The starting design is a nanobody modelled against helices of a bacterial group II intron maturase-specific domain-containing protein.

Target: MSDYSPAISRKVARKLRQTIKREWNLKSHTHLSLNDLARRINPVVTGWINYYGRFCRSELHSVLNYVNMALVKWAMRKYKRLRRRKTRADKWLKGVARRSPQLFSHWQYQSWMIRAV

Starting nanobody: QVQLVESGGGSVQAGGSLRLSCAASGNTLLILYLGWFRQAPGKEREGVAALLRGTDNTYYADSVKGRFTVSLDNAKNTVYLQMNSLKPEDTALYYCAAKDRVPLNPDRWFKNWEYWGQGTQVTVSA

Numbering is sequential along each chain. The nanobody's CDR1 lays leucines against the target's Val12, Trp48 and Tyr52, and CDR2 hydrogen-bonds to target Asn50 and Tyr51. CDR3 forms salt bridges with target Lys15 and Glu23 and sets its Leu104 beside target Trp24. All structures and binding effects here are computed and would need confirming by experiment.

## Round 1: Positions 29 and 101

The nanobody's Leu29, against target Val12 and Phe55, changes to Tyr, as does Arg101, salt-bridged to target Glu23. Predicted affinity is much higher, and this becomes the parent sequence. Tyr29 touches target Ile8 and Val12, keeping a backbone hydrogen bond to Tyr52, while Tyr101 lies across Thr19 and Glu23. Broad rings may cover these surfaces better, though neither change is tested alone.

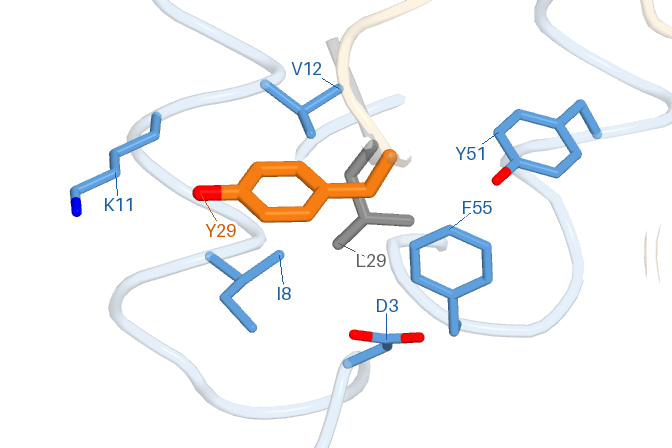
Leu29 to Tyr near target Ile8, Val12 and Phe55, with the old side chain gray, the new orange and the target blue. The close-ups each come from a single predicted structure, whose polar contacts are dashed; only those that persist from model to model count as bonds in the text.

## Round 2: Position 52

Leu52 in CDR2, resting on target Pro43, changes to Ile. Predicted affinity is about the same, so the parent stays. The similarly hydrophobic isomer keeps that contact, although some CDR1 packing is lost.

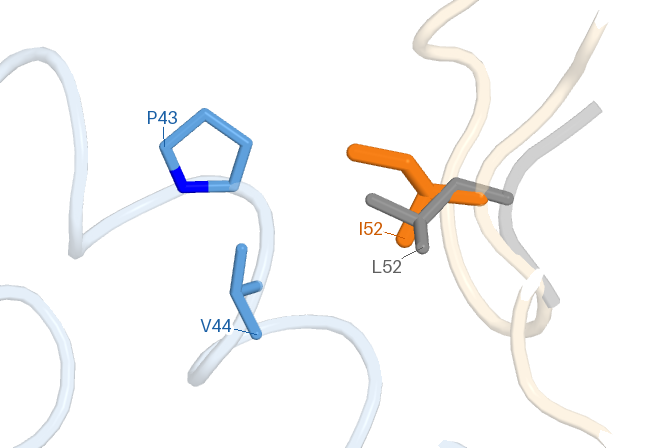
Leu52 to Ile beside target Pro43 and Val44.

## Round 3: Positions 32 and 52

The nanobody's Leu32, against target Trp48 and Tyr52, changes to Phe, and Leu52, on target Pro43, to Lys. The pair falls far behind in the prediction. No reliable binding arrangement emerges, so crowding by the ring and charge at a hydrophobic contact are only possibilities.

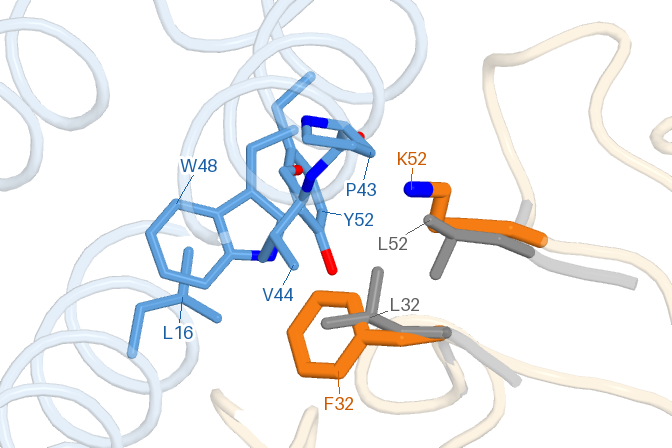
Leu32 to Phe and Leu52 to Lys, with target Pro43, Trp48 and Tyr52.

## Round 4: Positions 55 and 101

Thr55, touching target Thr46, changes to Asn, and Tyr101, across target Thr19 and Glu23, reverts to Arg. By the model, binding is less likely. Asn55 hydrogen-bonds to the target's Pro43 backbone, and Arg101 regains its salt bridge. These gains may not repay the lost packing on target Thr19, Thr46 and elsewhere.

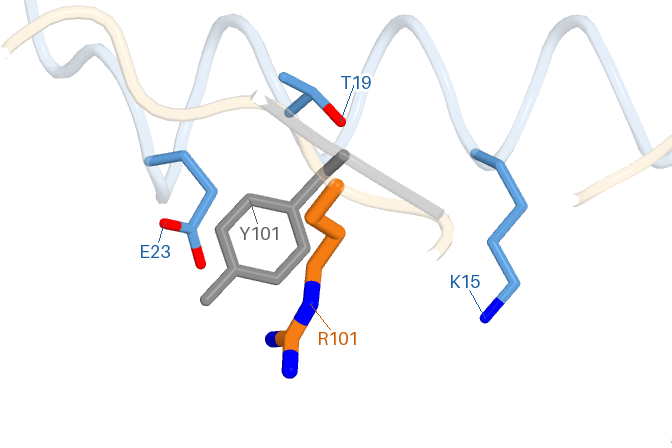
Tyr101 to Arg near target Lys15, Thr19 and Glu23.

## Round 5: Positions 29 and 53

Tyr29, on target Ile8 and Val12, and Arg53, on target Tyr51, both change to Ile. Predicted affinity is much lower. Ile29 trades target Val12 for packing on Tyr52 and Phe55, while Ile53 still touches Tyr51. The shorter, branched side chains may fit less well, but their effects cannot be separated.

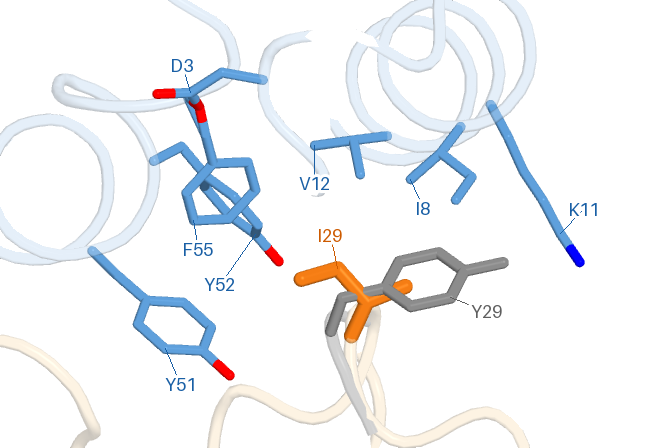
Tyr29 to Ile near target Ile8, Val12, Tyr52 and Phe55.

## Round 6: Positions 29 and 102

Met replaces both Tyr29, on target Ile8 and Val12, and Val102, which touches target Val44 and bonds through its backbone to Trp24. The design comes out far behind in the prediction. The model cannot place it confidently, leaving no contacts to explain why.

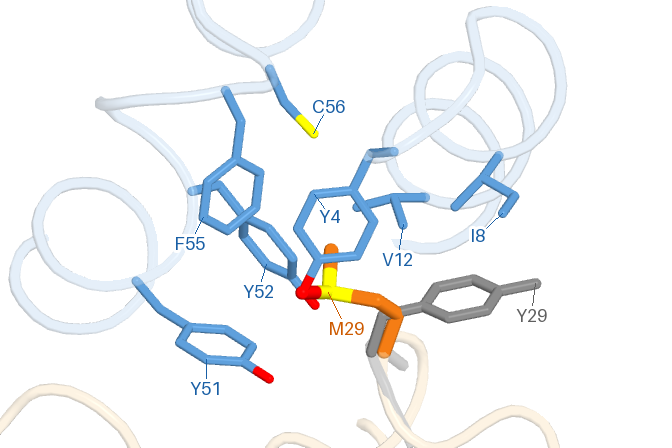
Tyr29 to Met near target Ile8, Val12 and Tyr52.

## Round 7: Positions 101 and 105

Tyr101, on target Thr19 and Glu23, changes to Arg, and Asn105, grazing target Arg40, to Gln. The model makes binding far less likely. Gln105 gains nothing, and Arg101 again pairs with target Glu23 but misses Thr19. Both designs that restore Arg lose ground, suggesting that the ring matters more than the salt bridge.

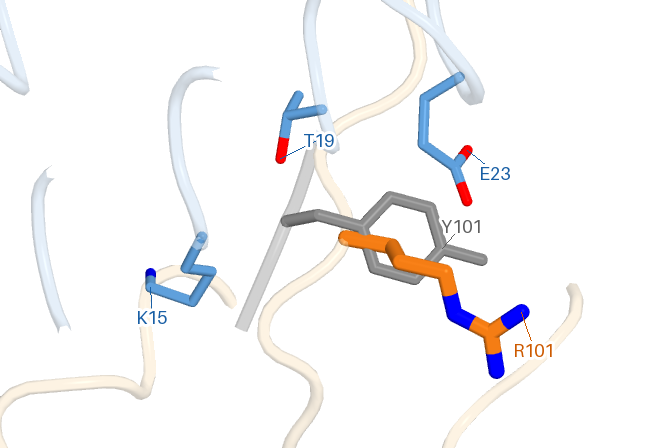
Tyr101 to Arg beside target Thr19 and Glu23.

## Round 8: Positions 55 and 104

Thr55, on target Thr46, changes to Lys. Leu104, among target Trp24, Leu26, His29, Arg40 and Ile41, changes to Phe. Predicted affinity drops sharply. Yet Lys55 adds target Pro43, and Phe104 adds the target's Leu32 and Leu37. Wider contact need not mean better fit, and the contacts do not explain this loss.

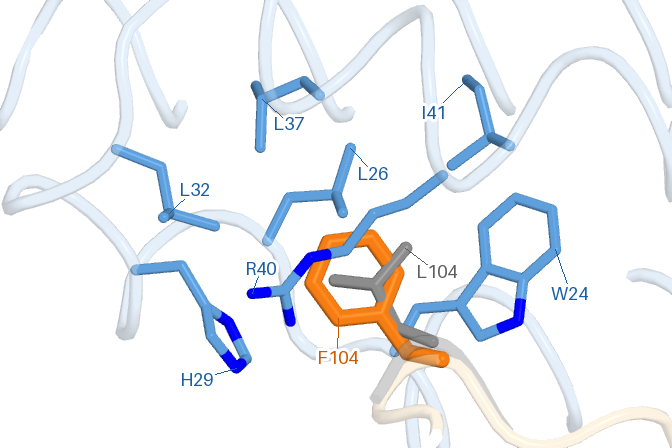
Leu104 to Phe among target Trp24, Leu26, His29, Leu37 and Ile41.

## Round 9: Positions 57 and 106

Asn57, brushing target Pro43, changes to Asp, and Pro106, against target Arg40, to Ala. The pair comes out behind in the prediction. Asp57 remains peripheral, Ala106 loses its contact, and the nanobody's Leu104 leaves target Leu26 and His29. Proline's rigidity may help shape CDR3.

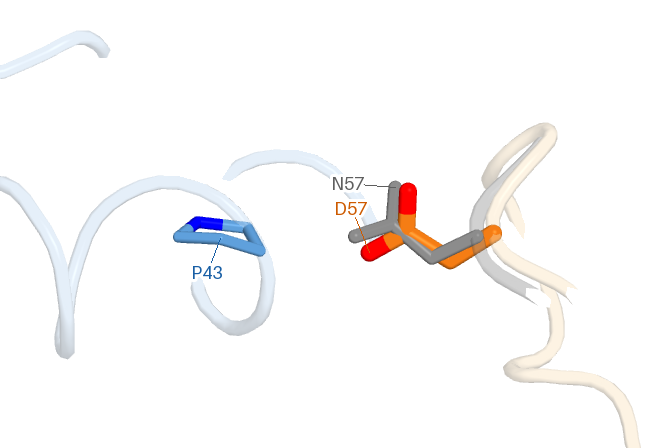
Asn57 to Asp near target Pro43.

## Round 10: Position 101

Tyr101, spanning target Thr19 and Glu23, changes to Asp. Predicted affinity is far lower. Asp101 forms a salt bridge with target Lys15 and a hydrogen bond to Thr19, but sits close to the negative Glu23. Repulsion and the missing ring probably outweigh the new bonds.

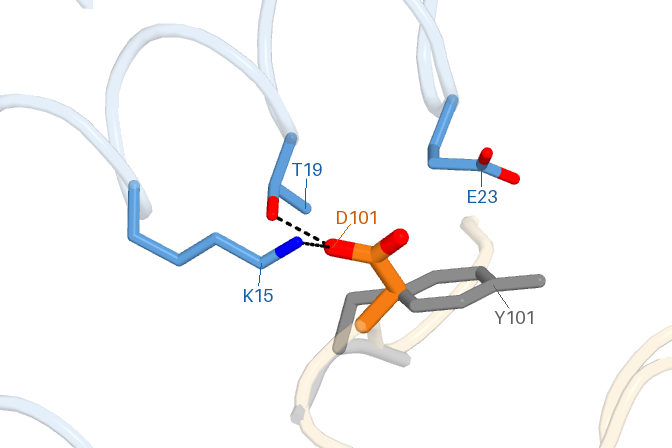
Tyr101 to Asp among target Lys15, Thr19 and Glu23.

## Round 11: Position 103

Pro103, only skimming target Trp24, changes to Ile. Binding becomes much less likely, by the model. Ile103 makes no lasting contact, and its neighbor Leu104 loses target Leu26 and His29. This proline probably serves by constraining the loop's backbone.

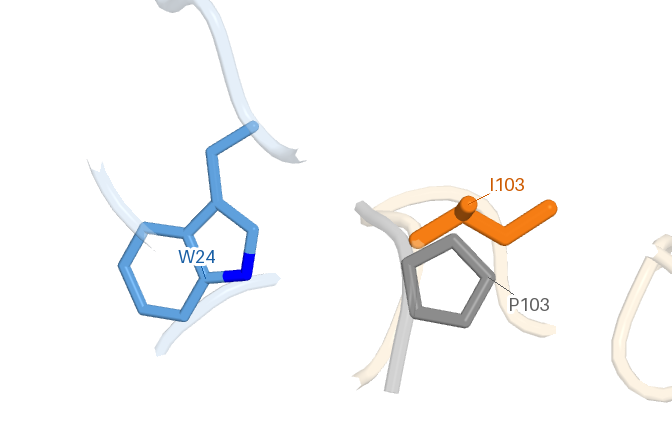
Pro103 to Ile near target Trp24.

## Round 12: Positions 55 and 100

Thr55, on target Thr46, changes to Ser, and Asp100, salt-bridged to target Lys15, to Glu. These conservative changes land far behind in the prediction. Glu100 keeps the bridge, while Ser55 leaves target Thr46 and merely brushes Pro43 and Gly47. Either the missing methyl group or the longer acid could be responsible.

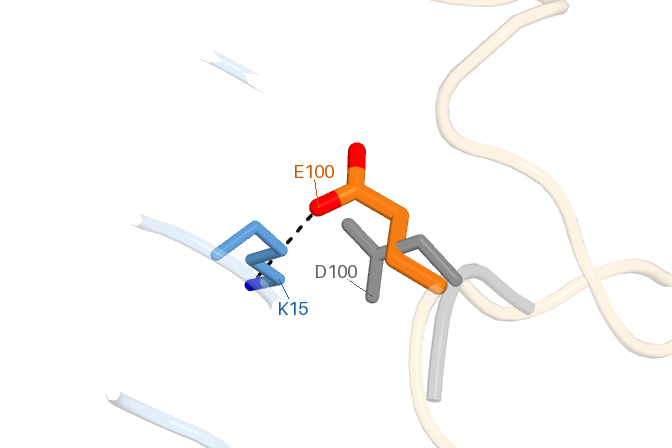
Asp100 to Glu beside target Lys15.

## Round 13: Positions 57 and 106

Asn57, at the edge of target Pro43, changes to Gly, and Pro106, on target Arg40, to Ile. Predicted affinity is much lower. Neither new residue holds a contact, and the nanobody's Leu104 again loses target Leu26 and His29, consistent with a loop-shaping role for Pro106.

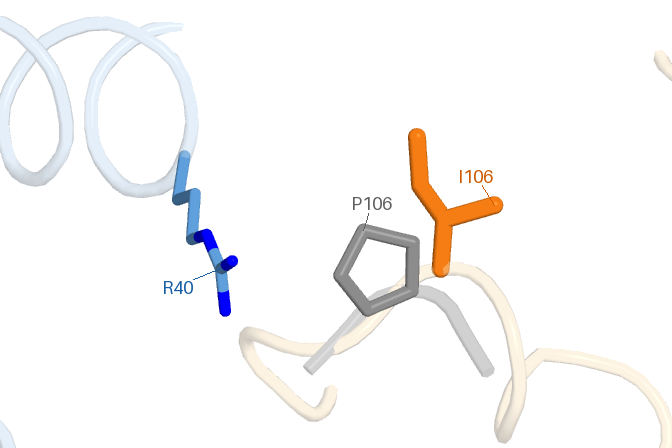
Pro106 to Ile near target Arg40.

## Round 14: Positions 52 and 105

Leu52, on target Pro43, changes to Ile, and Asn105, barely reaching target Arg40, to Asp. This design comes out ahead in the prediction and becomes the parent sequence. Asp105 forms a salt bridge with target Arg40 and a hydrogen bond to His29, and the nanobody's Tyr101 now hydrogen-bonds to target Glu23. Ile52 keeps its contact and was neutral alone, so the new charge probably supplies the gain, even though Leu104 loses target Leu26 and His29.

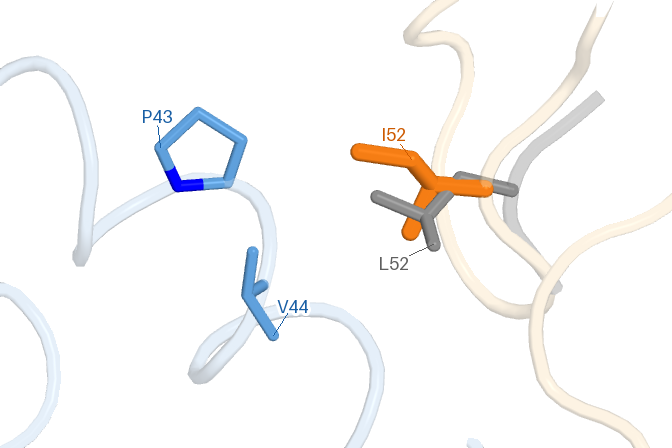
Leu52 to Ile next to target Pro43 and Val44.

## Round 15: Positions 53 and 104

Arg53, which rests on and hydrogen-bonds to target Tyr51, changes to Val. Leu104, now against target Trp24, Arg40 and Ile41, changes to Met. The model rates binding far less likely. It finds no dependable arrangement, so the cause is uncertain, though Val's side chain cannot supply a hydrogen bond.

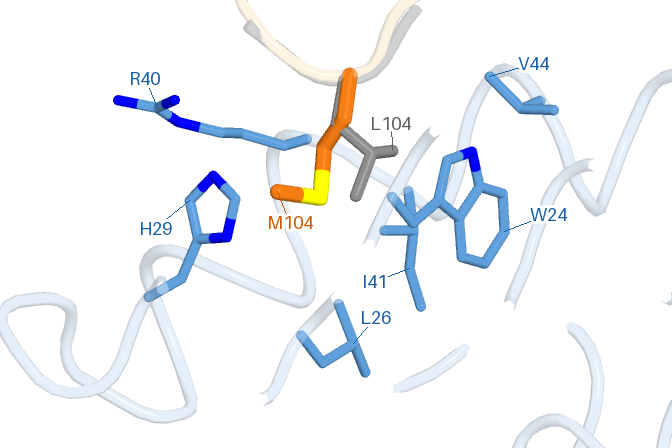
Leu104 to Met near target Trp24, Arg40 and Ile41.

## Round 16: Position 104

Leu104, on target Trp24, Arg40 and Ile41, changes to Trp. Predicted affinity is essentially unchanged, and the parent stays. Trp104 also reaches target Glu23, Leu26, His29 and Leu37, with hydrogen bonds to Glu23 and His29. However, the nanobody's Tyr101 and Asp105 lose their own hydrogen bonds to those residues, so gains and losses may cancel. Bulk alone therefore seems unlikely to explain round 8.

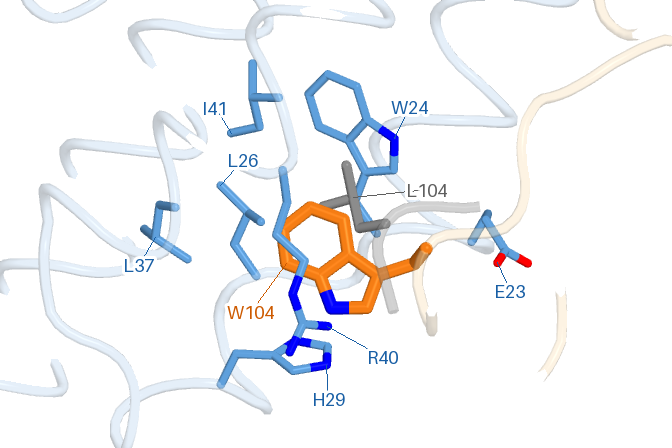
Leu104 to Trp among target Glu23, Trp24, His29 and Arg40.

## Round 17: Position 33

Tyr33 in CDR1, with no steady hold on the target, changes to Phe. Predicted affinity is higher, making this the parent sequence. Phe33 makes no steady contact either, so the interface offers no explanation. Removing the hydroxyl might alter packing within the nanobody.

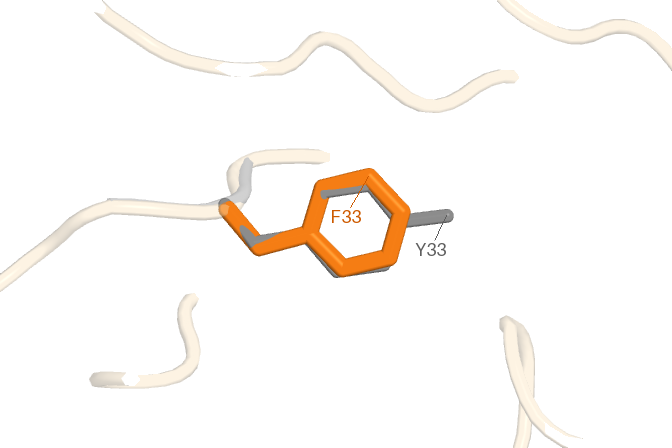
Tyr33 to Phe, with no target residue close enough to draw.

## Round 18: Position 32

The nanobody's Leu32, against target Tyr52, changes to Gly. It comes out behind in the prediction. Gly32 loses the contact and may loosen CDR1, which new packing by the nanobody's Leu30 and Asn74 apparently cannot offset.

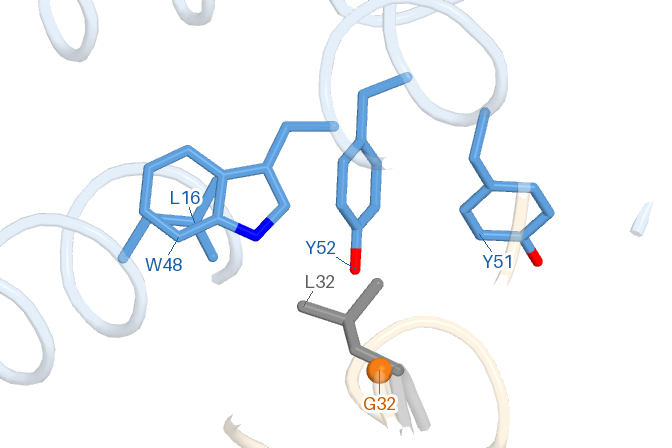
Leu32 to Gly near target Trp48, Tyr51 and Tyr52.

## What the predictions favor

The best design, from round 17, carries Tyr29, Phe33, Ile52, Tyr101 and Asp105. Its modelled interface is confident, and its predicted affinity is far above that of the start.

Final nanobody: QVQLVESGGGSVQAGGSLRLSCAASGNTYLILFLGWFRQAPGKEREGVAALIRGTDNTYYADSVKGRFTVSLDNAKNTVYLQMNSLKPEDTALYYCAAKDYVPLDPDRWFKNWEYWGQGTQVTVSA

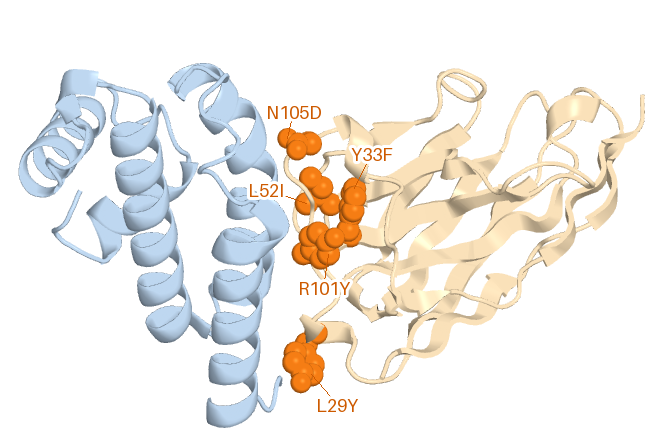
The final complex, with the target pale blue, the nanobody pale orange and side chains that differ from the start as orange spheres.

In CDR1, the predictions favor Tyr29 over target Ile8 and Val12, Leu32 against target Tyr52, and Phe33 away from the interface. In CDR2, Leu or Ile at 52 suits target Pro43, Arg53 engages target Tyr51, and Thr55 meets target Thr46. CDR3 does best with acids at 100 and 105 facing target Lys15 and Arg40, a neutral aromatic at 101 across target Thr19 and Glu23, Val102 on target Val44, and Leu or Trp at 104 beside target Trp24. Several of these preferences rest on paired changes and remain tentative.

The predictions argue against charge at 101, especially an acid beside target Glu23, against stripping the side chain from 32, and against replacing Pro103 or, less certainly, Pro106. They favor added contacts that leave the neighboring ones largely intact.